# Fitting a minibinder to a leucine-rich repeat protein

The target is a leucine-rich repeat domain-containing protein from Pseudomonadota, possibly one domain of a longer chain. Its binding site spans neighboring strands, their loops and a nearby helix.

Target sequence: MATITALISALFLVSACESYDFTVNDKLVYTPKPLFSDFDTPDAALYECIKQGIIDAKITSASQLTSLNCSHAGIESLQGLSVFNGLSHLKLSSNKIRNLAEVAGISTLEELYLDDNVVVDPVPLYQLPALRLLDLTHNTTLQCPESSEFPVIESLQLPKHCG

Starting binder, 79 residues: MSELFKQFLRIVEEFFEKYAKDEKALEELLEKAEKNGTDKQLRRILNEIDRFLDSEPNEERARKVAKKIFRILGLEYGG

In silico complex, binder last:
């Protein structure tokens, strides 16, 4: 009696810590370790995309997220993104992004896709020390940067009005 | 037809014709999307297809993506 009761109690405690279905209905099971959840982005589209990226890559800390694709999400603001200070590959294609101030804080970026957005001021990108690939095509309101502003750039794609 | 839906149509048609190879599913999805699809749902579907194309596309992965796409619109794929 006591042994069975103790096992049941231990199973309840373990079950409380074990894999619930942490996914939306189209994914199987989280790892036993809790996924990283301590971030806040006021833009709901960005928040949901990051959350899905964390689920898919089984991220348990902010710096573990090194690659993120949030294209076509309807994102307008990147506020809060810089908590993910391990990002090296970031795809933000086909959104409504104008302000890039947050991106300046992600010094690990190597490849950045901002094609098909509404970016105006590219200055926040000038300080990114590892940026080798930058796609700014189809940003019809972009103030055209010179390639000399980017210290290690290898591929710079600019919208048509920038020549 | 909205610019978002035009983009959605083009991208989803290519996905189901070239990768998932399932024209019947395409027709069902487009009917539901046109009738009841919200902008948020359409955008999420477009992002899932873009993520699929970013890593090595193959038919097995395309079928999993098609299943996810259907669930976003409240449908079940393969039934």
């Amino acid at each position: 009696m006591a042994t069975i009761t103790a096992l049941i109690s231990a199973l309840f405690l373990v079950s409380a810590c074990e894999s619930y279905d942490f996914t939306v209905n189209d994914k199987l099971v989280y790892t036993p370790k809790p996924l990283f959840s301590d971030f806040d982005t006021p833009d709901a589209a960005l928040y949901e995309c990051i959350k899905q990226g964390i689920i898919d890559a089984k991220i348990t800390s902010a710096s573990q997220l090194t690659s993120l694709n949030c294209s076509h999400a309807g994102i307008e603001s990147l506020q809060g993104l810089s908590v993910f200070n391990g990002l090296s590959h970031l795809k933000l294609s086909s959104n409504k992004i104008r302000n890039l101030a947050e991106v300046a804080g992600i010094s690990t970026l190597e490849e950045l896709y901002l094609d098909d957005n509404v970016v105006v001021d590219p200055v926040p990108l000038y300080q990114l020390p590892a940026l080798r690939l930058l796609d700014l095509t189809h940003n019809t309101t972009l103030q055209c940067p010179e390639s000399s502003e980017f210290p290690v750039i290898e591929s710079l794609q600019l919208p048509k009005h920038c020549g | 037809m909205s610019e978002l839906f035009k983009q959605f149509l083009r991208i989803v048609e290519e996905f189901f014709e070239k990768y998932a190879k399932d024209e019947k599913a395409l027709e069902e999805l487009l009917e539901k999307a046109e009738k009841n699809g919200t902008d948020k749902q359409l955008r999420r579907i477009l992002n899932e297809i873009d993520r699929f194309l970013d890593s090595e596309p193959n038919e097995e992965r395309a079928r999993k993506v098609a299943k996810k796409i259907f669930r976003i619109l409240g449908l079940e794929y393969g039934g």

The site includes the target's N69, H89 and K91 on strands, S71 through G74 and K96 in loops, and D56 on the helix. Every structure and binding outcome here is a computed prediction, with no laboratory measurement behind it. Each trial mutates the running best, initially the starting binder.

## The third helix and its surroundings

Trial 1 changes R to F at position 51. This third-helix arginine forms a salt bridge with the target's D56 and rests against N69. What is the predicted consequence for binding?

Result: Greatly reduced binding. The model cannot place the variant confidently. Phenylalanine has bulk but no charge, so the missing salt bridge is a likely cause.

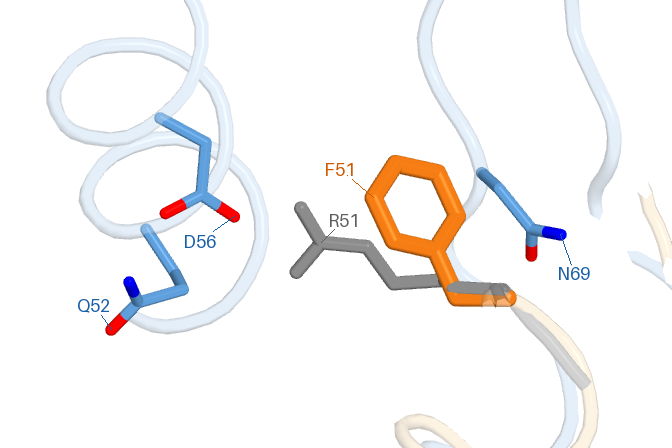
R to F at position 51, overlaid on the earlier pose near target Q52, D56 and N69, with the old side chain gray, the new one orange and target residues blue. The close-ups each come from a single predicted structure, whose polar contacts are dashed; a bond that most other predictions lack is treated as absent in the text.

Trial 2 changes E to I at position 28, in the second helix, and S to G at position 55, in a loop. Neither original residue has a steady target contact. Is predicted binding better or worse than the running best?

Result: Better, and both mutations carry forward. Neither new residue makes steady contact, though the binder's R43 now leans on the target's H72. The effect may be indirect, and neither mutation can be credited alone.

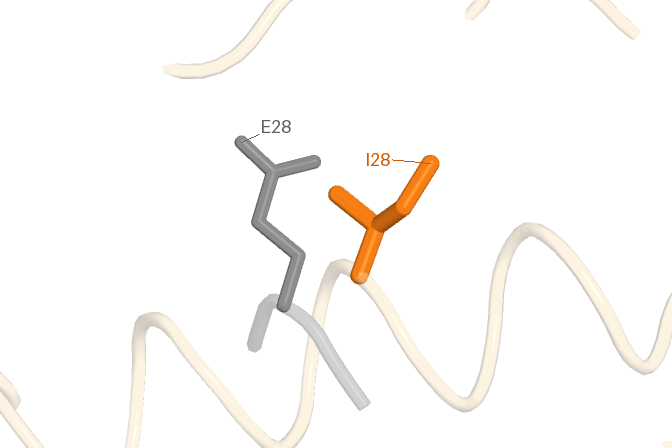
E to I at position 28, with no target residue close enough to draw.

Trial 3 changes N to I at position 47. This third-helix asparagine hydrogen-bonds to the backbone of the target's N69 and S71, and to the N69 side chain. Is predicted binding impaired?

Result: Yes, severely, with no reliable docking. Isoleucine is similar in size, but its side chain cannot hydrogen-bond, which probably leaves those polar groups without a partner.

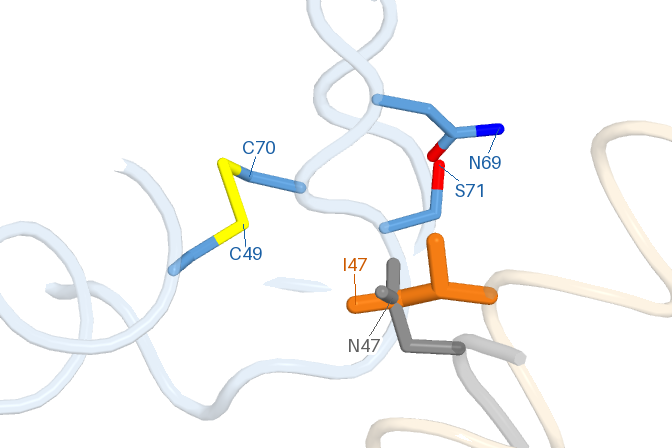
N to I at position 47, with target C49, N69, C70 and S71.

Trial 4 changes R to N at position 61, a fourth-helix residue with no lasting target contact. What happens to predicted binding?

Result: It is enhanced, and this becomes the running best. N61 makes no lasting contact either, but the binder's D54 gains a hydrogen bond to the target's H89. The contacts do not explain how that shift arises.

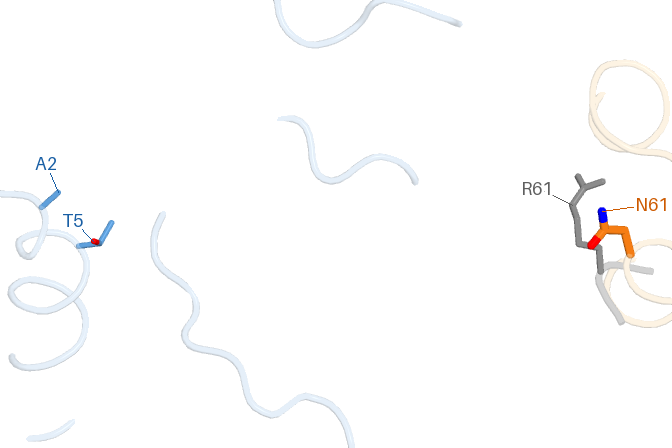
R to N at position 61, with target A2 and T5.

## Facing the target's strands

Trial 5 changes N to W at position 47, replacing the asparagine that bonds to the target's N69 and S71. Is the variant expected to bind better or worse?

Result: Far worse, with no dependable pose. Tryptophan can donate a hydrogen bond, but its large ring is unlikely to reproduce asparagine's fit. Together with isoleucine, this suggests the spot needs a compact polar group.

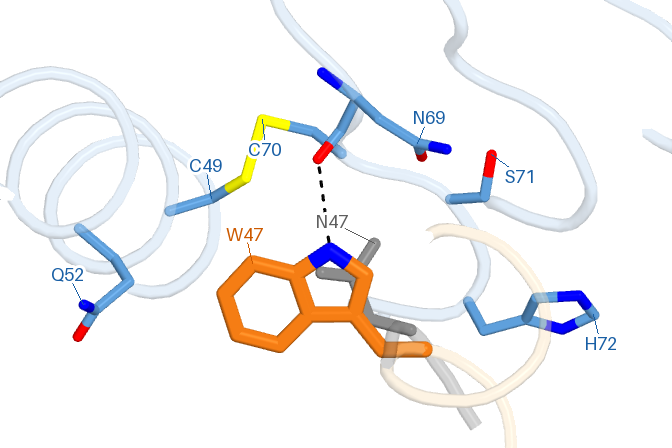
N to W at position 47, with target C49, Q52, N69, C70, S71 and H72.

Trial 6 changes D to V at position 54. This third-helix aspartate hydrogen-bonds to the target's N69 and H89 and lies against K91. Does modelled binding suffer?

Result: Yes, heavily, and the variant's placement is uncertain. Valine probably costs those hydrogen bonds while setting a greasy group beside a charged lysine.

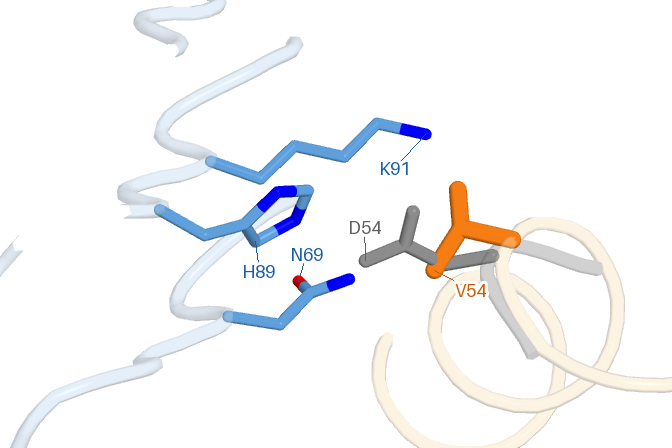
D to V at position 54, overlaid on the earlier pose near target N69, H89 and K91.

## Along the target's loops

Trial 7 changes R to E at position 43. This third-helix arginine lies across the target's A73 and G74, close to the likewise positive K96. How does predicted binding respond?

Result: It drops sharply, and no convincing complex emerges. Reversing the charge should relieve repulsion from K96, so arginine's long reach over the loop may matter more.

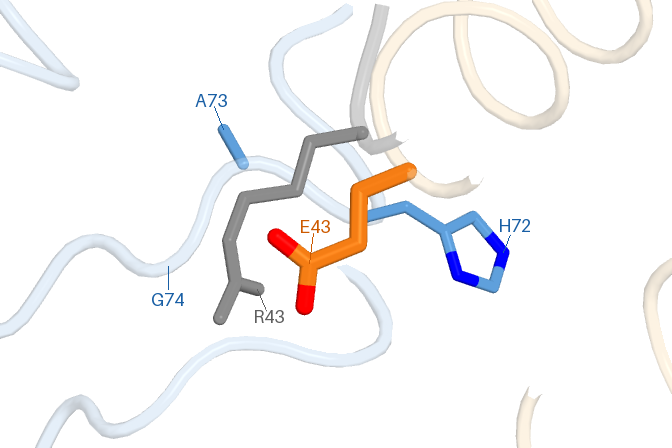
R to E at position 43, with target H72, A73 and G74.

Trial 8 changes Q to H at position 7. This first-helix glutamine only grazes the target's H72, S94 and D116. Is predicted binding better or worse?

Result: Much worse, without a trustworthy pose. Such light contacts do not explain so large a loss, though a rigid ring may fit poorly where glutamine can bend.

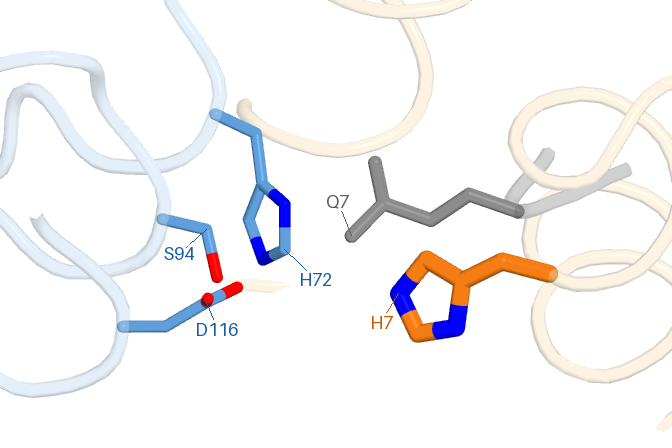
Q to H at position 7, with target H72, S94 and D116.

Trial 9 changes L to Q at position 46 and D to Y at position 54, both in the third helix. The leucine sits against the target's H72, while the aspartate bonds to N69 and H89 and touches K91. Is predicted binding impaired?

Result: Yes, greatly, and the model settles on no clear arrangement. One mutation makes a nonpolar contact polar, and the other replaces a small acid with a bulky ring. Either or both could be responsible.

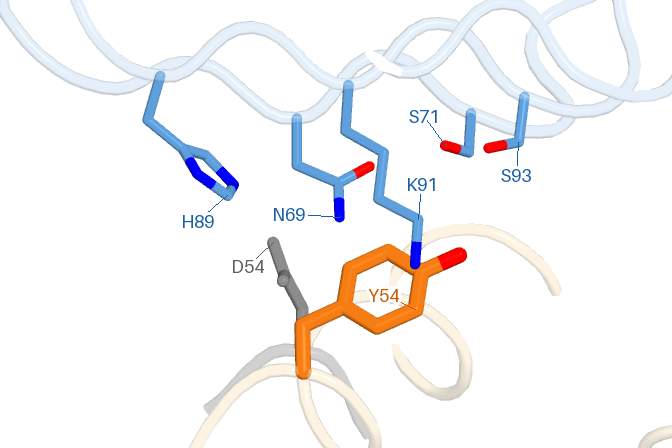
D to Y at position 54, overlaid on the earlier pose near target N69, S71, H89, K91 and S93.

Trial 10 changes R to F at position 43, where arginine covers the target's A73 and G74 near K96. What is the expected effect on binding?

Result: A large reduction, with no reliable placement. Both an acid and an aromatic ring fare badly here, suggesting that arginine's length and flexibility outweigh its awkward charge.

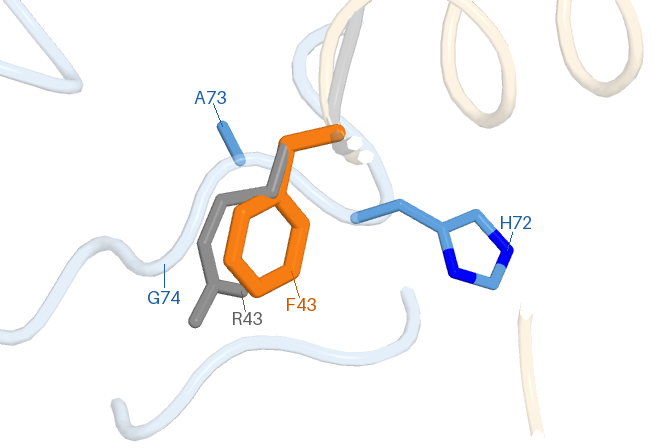
R to F at position 43, overlaid on the earlier pose near target H72, A73 and G74.

## Around the target's H72 and N69

Trial 11 changes L to H at position 46, the leucine resting on the target's H72. Does the model rate binding better or worse than the running best?

Result: Far worse, and the docking is uncertain. Histidine is flatter and more polar than leucine, and probably covers the target's ring less well.

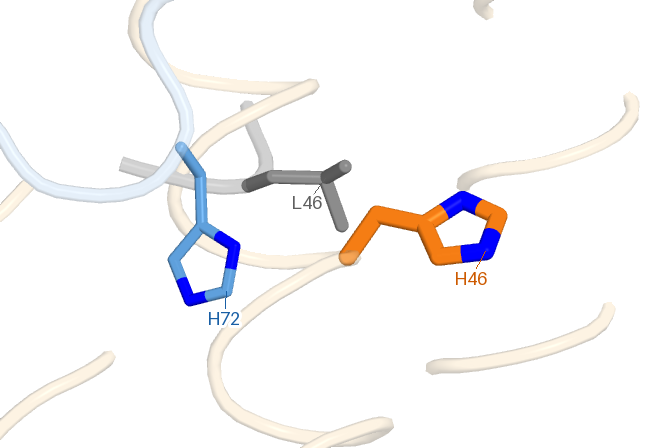
L to H at position 46, with target H72.

Trial 12 changes D to A at position 50. This third-helix aspartate hydrogen-bonds to the target's N69, touches S71 and H72, and forms a salt bridge with K91. Is computed binding weakened?

Result: Yes, drastically, leaving no credible pose. Alanine offers neither charge nor a side-chain hydrogen bond, which likely removes a central anchor.

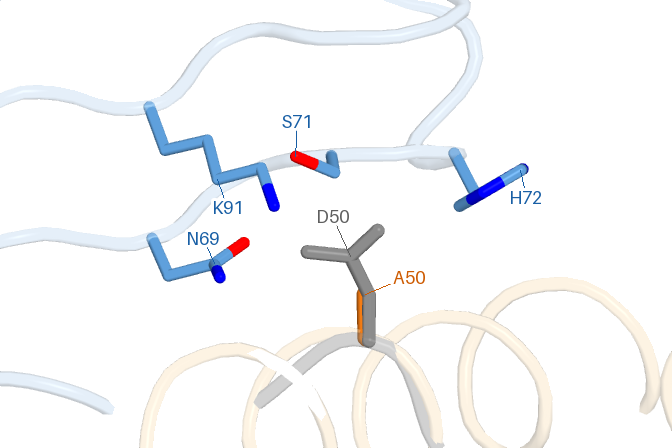
D to A at position 50, overlaid on the earlier pose near target N69, S71, H72 and K91.

Trial 13 changes D to S at position 50, replacing the same partner of the target's N69, S71, H72 and K91. What follows for predicted binding?

Result: It is reduced, though less than with alanine. S50 keeps the hydrogen bond to N69 but loses the other contacts. The binder's D54 forms a salt bridge with K91 and lets go of H89. A hydroxyl seems to do only part of aspartate's job.

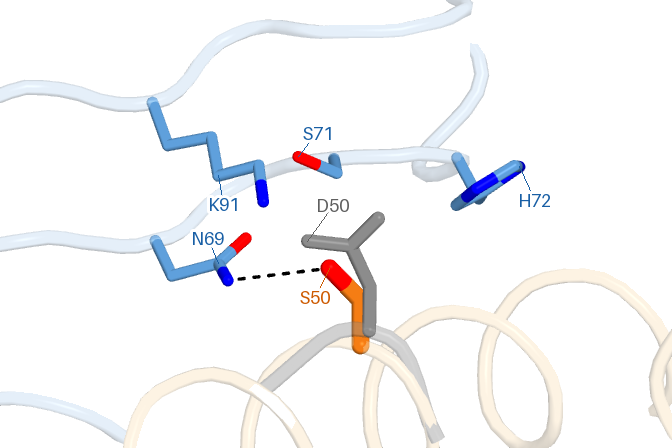
D to S at position 50, with target N69, S71, H72 and K91.

Trial 14 changes R to H at position 51, where arginine pairs with the target's D56 and touches N69. Is predicted binding better or worse?

Result: Much worse, and the variant cannot be placed with confidence. Histidine is shorter and mostly neutral, so, like phenylalanine, it probably cannot sustain the salt bridge.

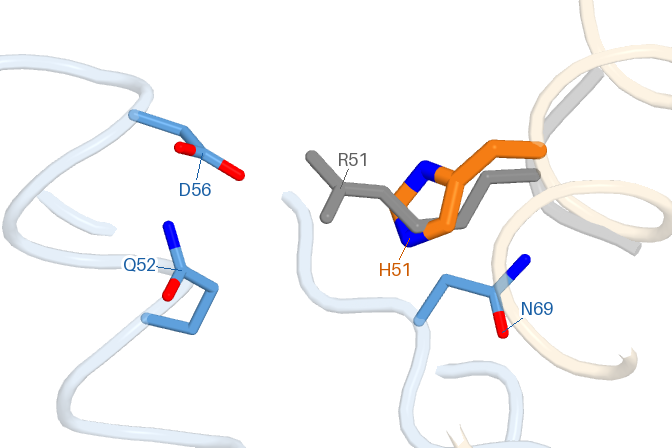
R to H at position 51, with target Q52, D56 and N69.

Trial 15 changes L to D at position 46, next to the target's H72. Does this impair predicted binding?

Result: Yes, severely, with no dependable complex. Aspartate is short and costly to strip of water, so it likely makes a poor substitute for leucine's nonpolar surface.

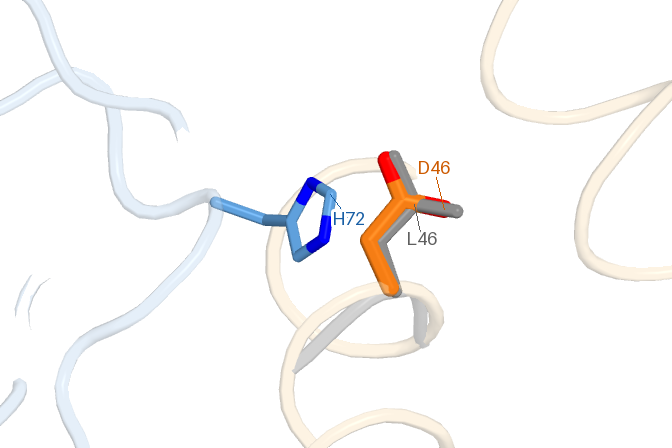
L to D at position 46, overlaid on the earlier pose near target H72.

Trial 16 changes L to M at position 46, again replacing the leucine against the target's H72. What is the predicted consequence for binding?

Result: Enhanced binding, and the mutation is kept. M46 still lies against H72, and K68, in the binder's fourth helix, gains a salt bridge with the target's D56. Methionine stays nonpolar, and its flexibility may let the binder settle more snugly.

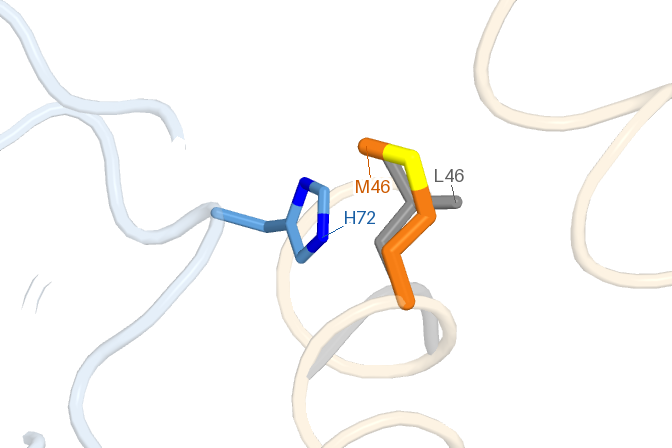
L to M at position 46, with target H72.

## What this target wants

The best design combines E to I at position 28, L to M at position 46, S to G at position 55 and R to N at position 61. Its modelled interface is confident, and it is predicted to bind far better than the starting binder.

Final binder: MSELFKQFLRIVEEFFEKYAKDEKALEILLEKAEKNGTDKQLRRIMNEIDRFLDGEPNEENARKVAKKIFRILGLEYGG

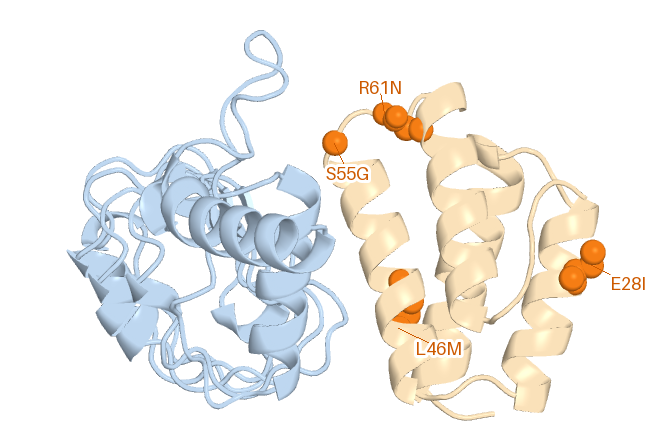
The final complex, with the target pale blue, the binder pale orange and side chains that differ from the start as orange spheres.

The predictions favor a third helix with a polar core. On the binder, that means a compact amide at 47 for the target's backbone at N69 and S71, aspartate at 50 for N69 and K91, and aspartate at 54 for N69 and H89. Arginine at 51 pairs with the target's D56, joined by the binder's K68.

Along the target's loop, they favor a flexible nonpolar residue at binder position 46 against H72, preferably methionine, and arginine at 43 over A73 and G74. Positions without direct contact can help too, for reasons that remain unclear.

The models disfavor nonpolar replacements in the polar core, polar or charged residues at 46, and trading arginine at 43 for an acid. Rings fare poorly wherever they are tried, even at the lightly touching position 7.